Antibody Fv design against a DUF559 domain-containing protein

The starting design was an antibody Fv set against a helix and a long loop of its target, a DUF559 domain-containing protein (possibly one domain of it) from the Bacteroidota/Chlorobiota group. All structures and outcomes here were computed, and none was tested experimentally.

Target sequence: MNNKIIPYNPKLKEFARTLRKNSTLNEVLLWKRIKNKAFGVEFHRQVPMLEYIVDFYCHELKLAIEVDGNIHDFSYLEDAQRQGEIEKYGVKFIRFSNEEIKYNMFSVILALDEKIKELQMEQEEVPSDPTKEE

Starting design, numbered sequentially along each chain: VH: QVQLQQWGAGLLKPSETLSLTCGVYGESVSSYSWSWVRQPPGKRLEWIGEISGSGSTNYHPSLKSRVTISLDMSKNQFSLNLTSVTAADTAVYFCARIRGNYLKRFDPWGQGTLVTVSS VL: DIQMTQSPSFVSASVGDRVTITCRASQGVLYSLAWYQQKPGKAPKLVIYAADDLQSGVPSRFSGSGSGTEFTLTISSLQPEDFATYYCQHGINGYSFGQGTKLEIK

The two are predicted to dock like this:
Amino acid sequence: MNNKIIPYNPKLKEFARTLRKNSTLNEVLLWKRIKNKAFGVEFHRQVPMLEYIVDFYCHELKLAIEVDGNIHDFSYLEDAQRQGEIEKYGVKFIRFSNEEIKYNMFSVILALDEKIKELQMEQEEVPSDPTKEE
Amino acid sequence: QVQLQQWGAGLLKPSETLSLTCGVYGESVSSYSWSWVRQPPGKRLEWIGEISGSGSTNYHPSLKSRVTISLDMSKNQFSLNLTSVTAADTAVYFCARIRGNYLKRFDPWGQGTLVTVSS
Amino acid sequence: DIQMTQSPSFVSASVGDRVTITCRASQGVLYSLAWYQQKPGKAPKLVIYAADDLQSGVPSRFSGSGSGTEFTLTISSLQPEDFATYYCQHGINGYSFGQGTKLEIK
């Protein structure tokens, strides 16, 4: 049973399309490593949520990846009120800096692999609940 | 329910450094991005720069060499330094919270501080 | 850099009038457009964001429209407290504001 669909401002759709066509270098570098289920789960690029667009998102794990520290860094979950609303839908976040992606991709991949495995194990250990569904 | 209060010296001589502070009340400074915007007398609003809650900055290209925006997490404040001021820097300076990331807007604003650079 | 141009620069109108203010961007900004009201000696106040979303606490007589490069702010029935200067603002890779439209009530 789907618990919630994450609402978003529909005006963000056009921005998301533009962002997918005009990816930054570090977004391209990370995408090349995670696309095509490279970690056994599917990621999507530039996904609208509430008043924000997340850089990468895995629907199966409700895992968002954000790239921080570039010139046009965006304020995902820096809004404490909005962070509470997004977390109500079960979304988890992992953040990487531009410097990590550009100069230390090995650490990025290791951290991401560990996070994905952690979340997969949490899903396997959660019993079915008729009022909640994963 | 977020409120912003700002302070700092309002009268400067040419070549001095403008220094303003914005206190954030009702929310953590780490929870949003924040901005400084100025308005020269009788002119339009001019964006100066922004800082994310994690400390990443972005400055207007025309001011980038002179501007520093900083967070102080322990005091829940953010600040503006603008070096080497001239009469052209005379303006009312506002701090503001940024909402959204692609549908960006400023809300709320601080009360404003008039900064005059004497001749 | 994206330039924002407002028209008219000045409006004189009576209480109850419908007033429309236009903002043009030199490049497409999609829906990233906000409107502010500023009274003398005060900070700007957000009225509309995302081109046509009304800010909480702003009267419903205010409305926005447009996308891309052309936007409007409309006050459907002007009230005495609406006397102010209005600014548009884009938020694409930085920010810039229009030059303002001063609304005076006859």

Heavy-chain Tyr102, in CDR-H3, lay against a hydrophobic patch formed by target Phe15, Leu19, Ile53 and Phe74, while heavy-chain Asn101 met target Tyr52 and Tyr76. The light chain covered target Phe15 and made salt bridges to target Lys11 through its Asp52 and Asp53. Each trial was built on the best design so far, called the parent.

1. Heavy-chain Ser30Asp + Gly53Val + Gly100Gln left predicted binding about unchanged. Val53 reached target Ser75, but Asp30 and Gln100 only grazed the target. The pose shifted, trading some contacts for others, and the parent was kept.

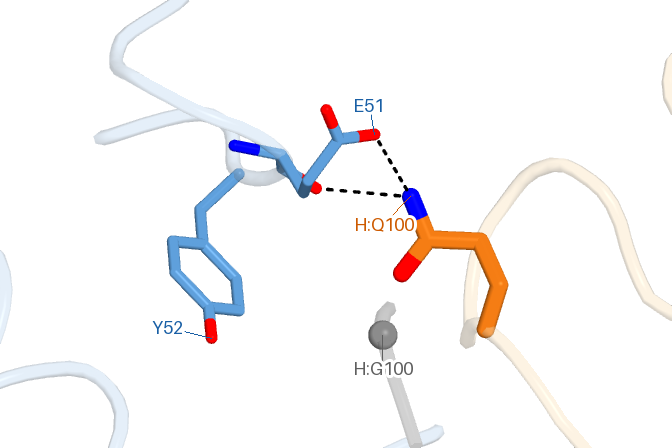
Heavy-chain Gly100Gln near target Glu51 and Tyr52, with the old side chain gray, the new one orange and target residues blue. Each close-up shows one of several predicted models, with close polar atoms joined by dashes; the text counts only contacts that most of the models share.

2. Heavy-chain Tyr102Met was predicted to improve binding and was carried forward. Methionine kept the ring's contacts with target Phe15, Leu19, Ile53 and Phe74 and added Leu12. Its flexible, nonpolar side chain may have fitted the patch more easily in this setting.

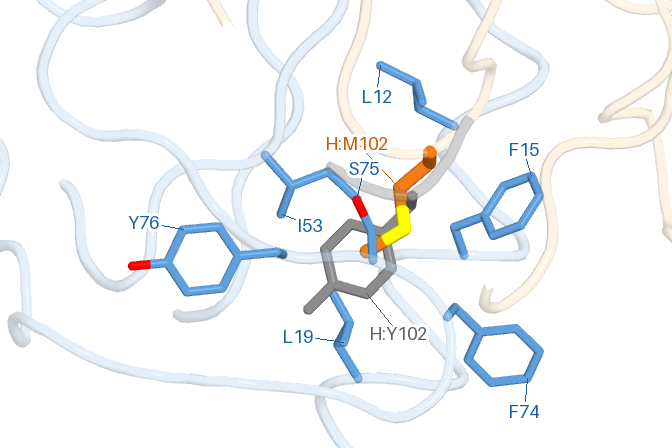
Heavy-chain Tyr102Met among target Leu12, Phe15, Leu19, Ile53 and Phe74.

3. Heavy-chain Asn101Asp came out ahead in the prediction and became the parent. Asparagine had rested on target Tyr52. Aspartate also reached Tyr76, hydrogen-bonded to the Ile53 backbone and formed a salt bridge with Arg82, a likely benefit of its charge. Nearby, heavy-chain Lys104 gained a hydrogen bond to the target Ser75 backbone.

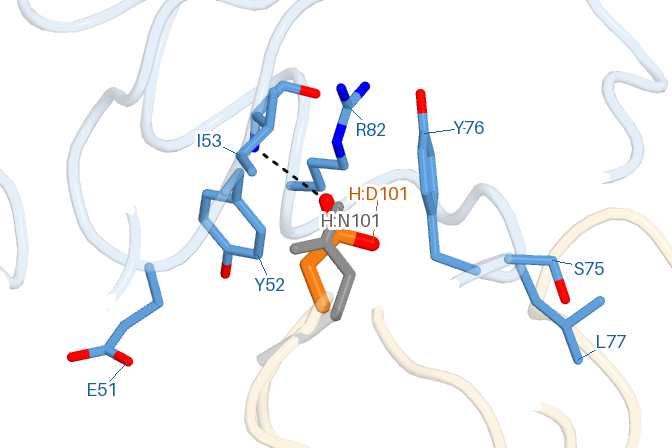
Heavy-chain Asn101Asp with target Tyr52, Ile53, Tyr76 and Arg82.

4. Heavy-chain Lys104Leu underperformed badly in silico and was dropped. Leucine could not make the lysine's bond to target Ser75 and only brushed Leu77. Contacts from heavy-chain Ser52 to target Leu77 and light-chain Asn93 to target Asp73 also disappeared, suggesting that this parent needed the lysine to hold the target loop.

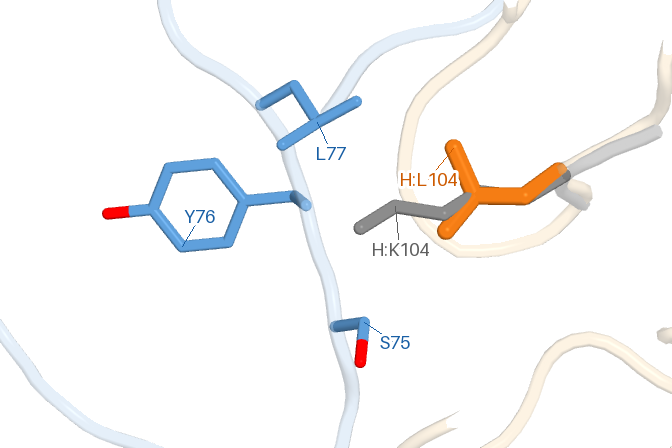
Heavy-chain Lys104Leu beside target Ser75, Tyr76 and Leu77.

5. Heavy-chain Ser31Asn + Met102His, with light-chain Tyr31Ile, was predicted to bind far worse and was discarded. The variant could not be placed reliably. Polar histidine may have suited the hydrophobic patch poorly, but the light-chain tyrosine lying against target Lys11 had also been removed.

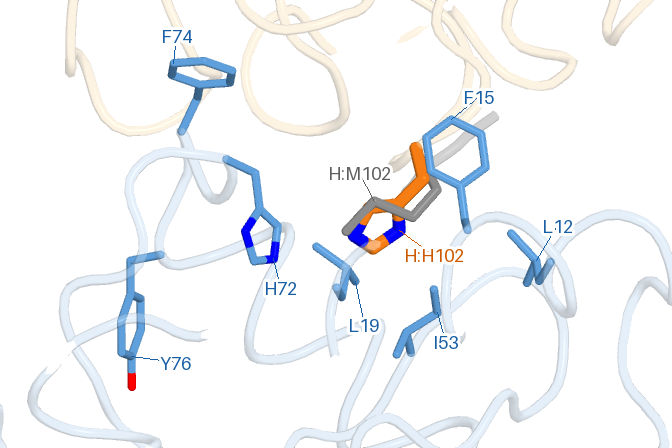
Heavy-chain Met102His near target Leu12, Phe15, Ile53 and Phe74.

6. With light-chain Val29Ala + Tyr31Thr + Ile92Val, the modelled interface deteriorated, so the parent stayed. Ala29 remained marginal, Thr31 still met target Lys11, and Val92 largely withdrew from target Phe15 and Phe74. All three side chains shrank, but the contacts did not establish which mattered.

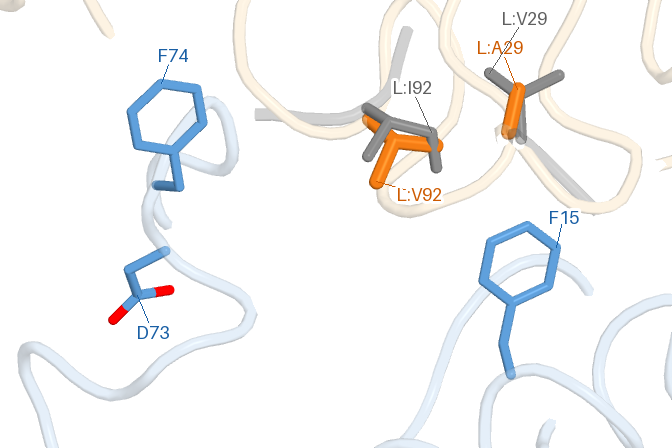
Light-chain Ile92Val and Val29Ala near target Phe15, Asp73 and Phe74.

7. Heavy-chain Ser30Val made no real difference in silico and was not kept. Both side chains merely skirted target Asp79 and Ala80, probably leaving valine little surface to bury.

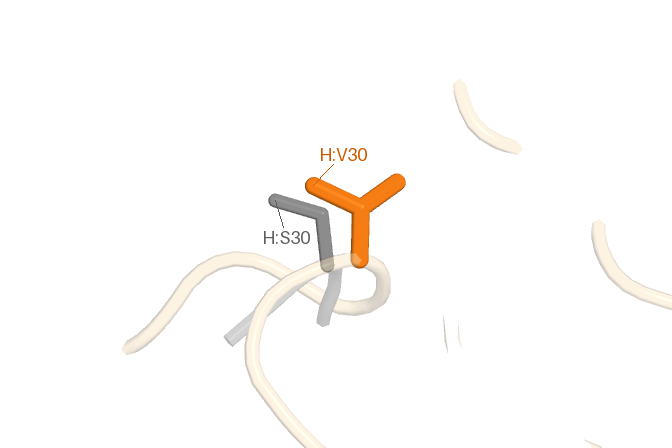
Heavy-chain Ser30Val, with no target residue close enough to be drawn.

8. Heavy-chain Ile51Trp + Ser52Tyr + Asp101Met came out behind in the prediction and was set aside. Trp51 made no lasting contact, and Tyr52 lost the serine's hold on target Leu77 and the Glu78 backbone. Met101 lay against target Tyr52, Phe74 and Arg82 without the aspartate's hydrogen bond or salt bridge. The pose shifted, and either set of losses could have contributed.

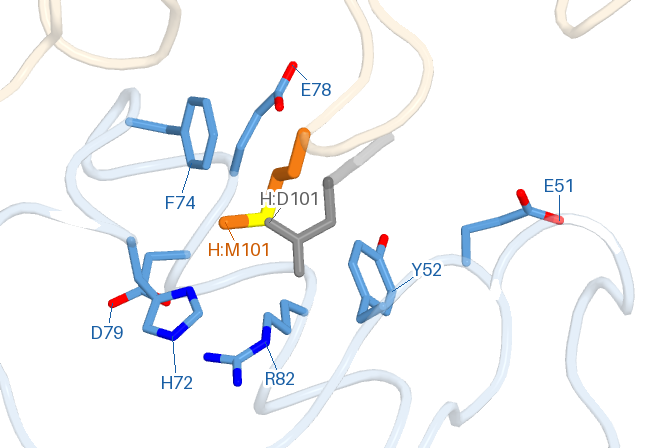
Heavy-chain Asp101Met with target Tyr52, Phe74 and Arg82.

9. Heavy-chain Met102Leu + Arg105Ser, with light-chain Ser32Asn, was predicted to impair binding severely and was rejected. In the parent, Met102 and Ser32 both touched target Phe15, and Arg105 lay at the edge of target Glu51. The variant had no dependable placement, so its contacts could not explain the loss.

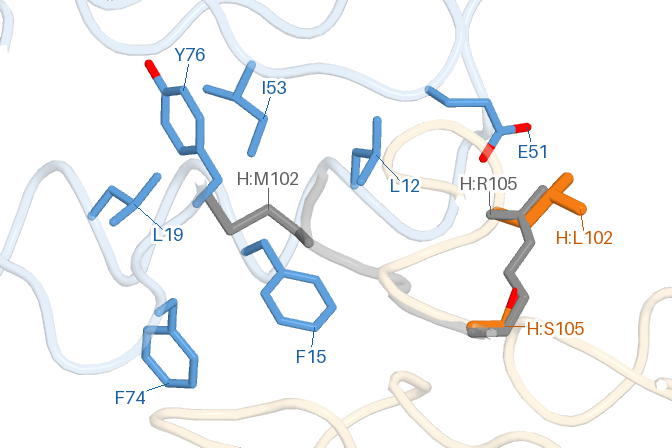
Heavy-chain Met102Leu and Arg105Ser, laid onto the parent's pose, near target Phe15, Glu51, Ile53 and Phe74.

10. Heavy-chain Ile51Thr + Gly100Ser, with light-chain Ala50Val, fell far behind in the prediction and was dropped. Its position on the target was uncertain. Of the original residues, only Ala50 had sat firmly against the target, at Lys11. Valine may have crowded that spot, though it was never tried alone.

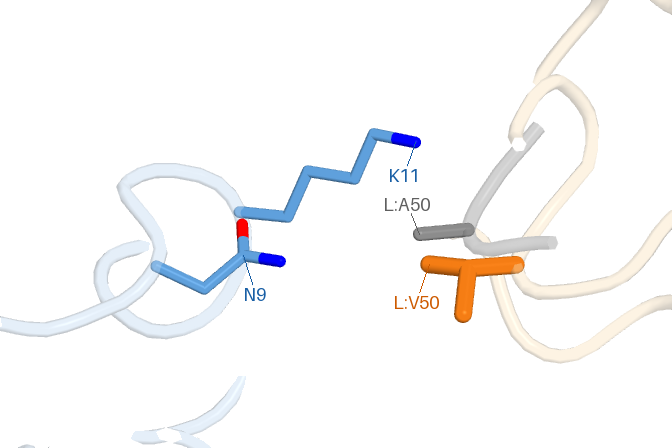
Light-chain Ala50Val beside target Asn9 and Lys11.

11. Heavy-chain Asp101Arg + Met102His, with light-chain Leu30Ser, underperformed greatly in silico and was discarded. No trustworthy pose emerged. Plausibly, arginine was repelled by target Arg82, the aspartate's former partner, while histidine and serine weakened the nonpolar cover over target Phe15 and Phe74.

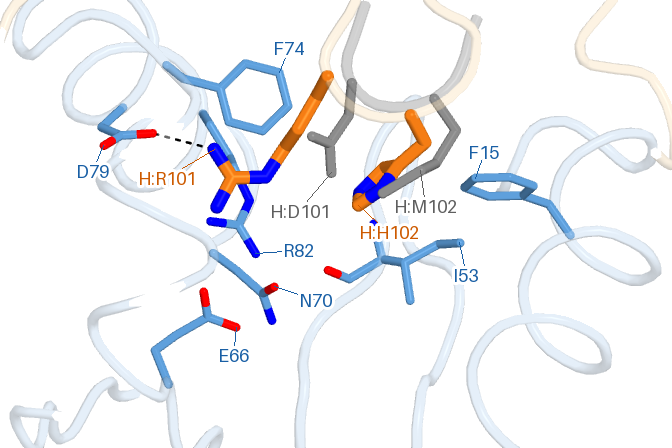
Heavy-chain Asp101Arg and Met102His with target Phe15, Ile53, Phe74 and Arg82.

12. Heavy-chain Asp101Trp, with light-chain Ile92Ala + Asn93Lys, outperformed the parent in silico and succeeded it. Tryptophan gave up the salt bridge but spread across target Tyr52, Ile53, Tyr76 and Arg82, and hydrogen-bonded to the Leu77 backbone. Ala92 left target Phe15, kept Phe74 and gained a backbone bond with Ser75, while Lys93 held target Asp73 more loosely than asparagine had. The broad indole ring may have compensated for the lost charge, although its share was not isolated.

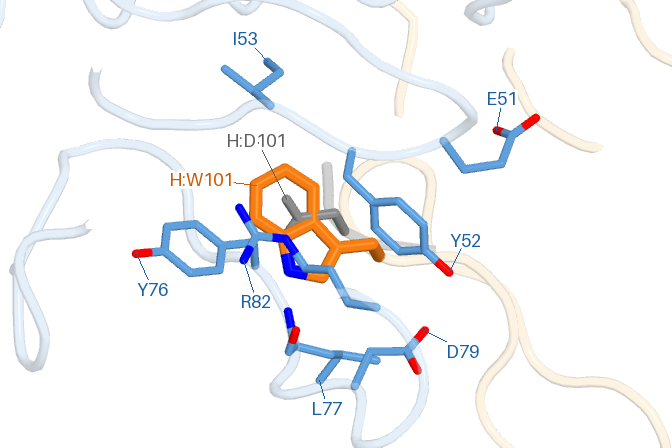
Heavy-chain Asp101Trp among target Tyr52, Ile53, Tyr76, Leu77 and Arg82.

13. The modelled interface improved with heavy-chain Ser31Asn + Met102Tyr + Lys104Leu, and all three were carried forward. Asn31 gained a backbone bond with target Gln81. Met102 had by now retreated to target Phe15 and Tyr76, whereas tyrosine also covered Leu12, Leu19, Ile53 and Phe74. Leu104 exchanged the lysine's contacts with target Ser75 and Leu77 for one with Tyr76. The contrast with trials 2 and 4 suggested that positions 102 and 104 depended on their neighbors, perhaps especially Trp101.

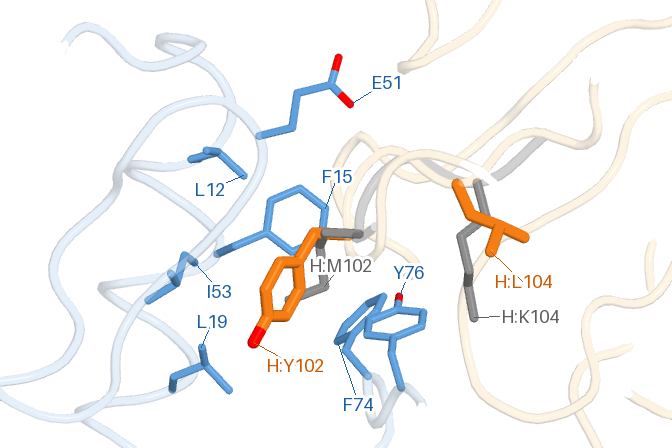
Heavy-chain Met102Tyr and Lys104Leu with target Leu12, Phe15, Leu19, Ile53, Phe74 and Tyr76.

14. Heavy-chain Ser33Ala + Ser52Arg, with light-chain Leu30Tyr, was predicted to bind much worse and was not kept. The variant found no convincing placement. Ser52 had touched target Leu77, and Leu30 had fitted against target Glu14, Phe15 and Phe74, so added bulk at either site was a possible cause.

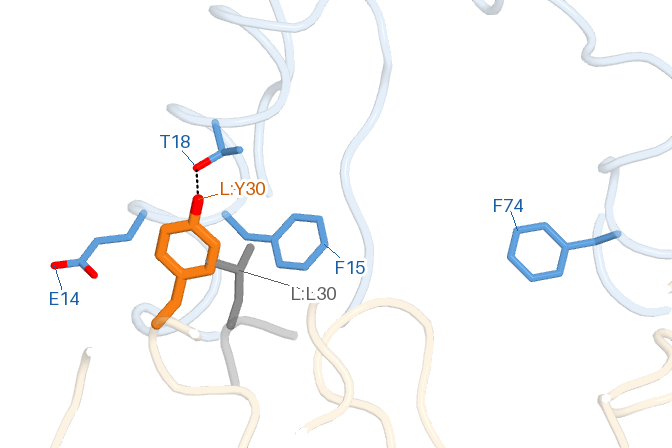
Light-chain Leu30Tyr near target Glu14, Phe15, Thr18 and Phe74.

15. Light-chain Val29Tyr was predicted to impair binding sharply, and the parent stood. Tyrosine pressed against target Phe15 and Phe74, which valine had only grazed. However, heavy-chain Asn31, Glu50 and Trp101 lost interactions with target Gln81, Leu77 and Tyr76, respectively. The larger ring probably gained local contact at the expense of the overall fit.

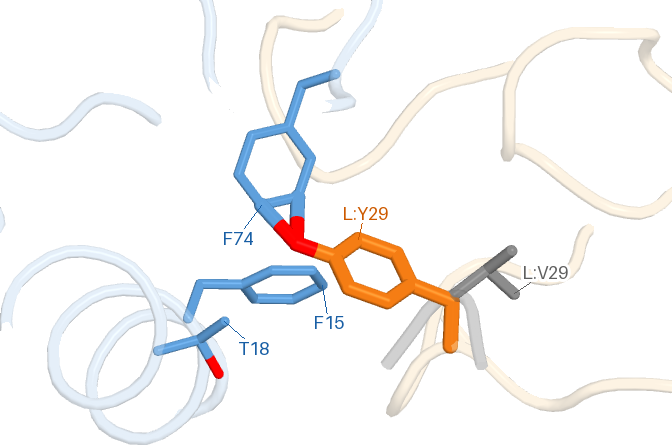
Light-chain Val29Tyr against target Phe15, Thr18 and Phe74.

16. Heavy-chain Ile51Asn + Tyr102Trp, with light-chain Tyr31His, came out far behind in the prediction and was rejected. Asn51 stayed clear of the target. Trp102 still covered the hydrophobic patch but left target Tyr76, and His31 traded target Phe15 for hydrogen bonds to Glu14. Heavy-chain Trp101 also lost its bond to the target Leu77 backbone. These changes did not clearly account for so large a drop.

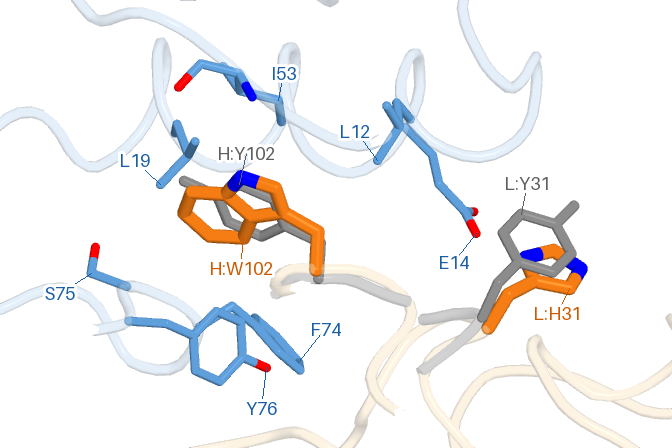
Heavy-chain Tyr102Trp and light-chain Tyr31His with target Leu12, Glu14, Ile53, Phe74 and Tyr76.

The best design came from trial 13. It carried heavy-chain Ser31Asn + Asn101Trp + Lys104Leu and light-chain Ile92Ala + Asn93Lys. It was predicted to bind far better than the start, with moderate confidence in its interface.

Final design: VH: QVQLQQWGAGLLKPSETLSLTCGVYGESVSNYSWSWVRQPPGKRLEWIGEISGSGSTNYHPSLKSRVTISLDMSKNQFSLNLTSVTAADTAVYFCARIRGWYLLRFDPWGQGTLVTVSS VL: DIQMTQSPSFVSASVGDRVTITCRASQGVLYSLAWYQQKPGKAPKLVIYAADDLQSGVPSRFSGSGSGTEFTLTISSLQPEDFATYYCQHGAKGYSFGQGTKLEIK

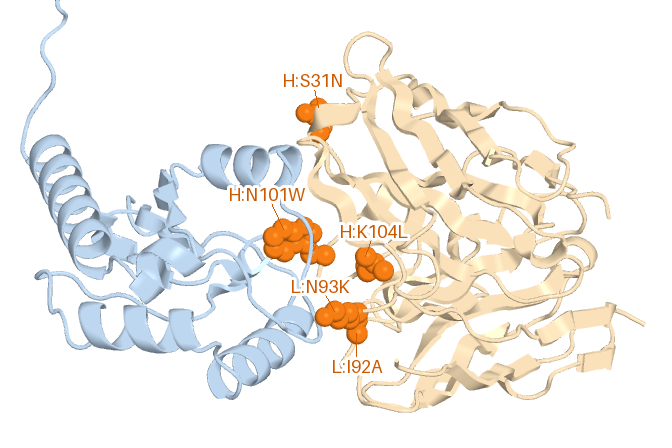
The whole final complex, with the target pale blue, the binder pale orange and side chains that differ from the start as orange spheres.

The predictions favored an interface centered on CDR-H3. Heavy-chain 102 needed a largely hydrophobic side chain over target Leu12, Phe15, Leu19, Ile53 and Phe74: methionine beside Asn101, and tyrosine in the final setting. Heavy-chain 101 did well as aspartate paired with target Arg82, or as tryptophan spanning target Tyr52, Tyr76 and Arg82. Heavy-chain 104 favored lysine beside Asp101, and leucine succeeded only with other changes. The best design also retained light-chain Leu30 and Tyr31 over target Phe15, and light-chain Ala50, Asp52 and Asp53 around target Lys11.

The clearest things to avoid were tyrosine at light-chain 29 and removing heavy-chain Lys104 alone from the Asp101 design. On weaker evidence, from combined replacements only, the predictions disfavored arginine at heavy-chain 101, histidine at heavy-chain 102, and bulky residues at heavy-chain 52 or light-chain 50.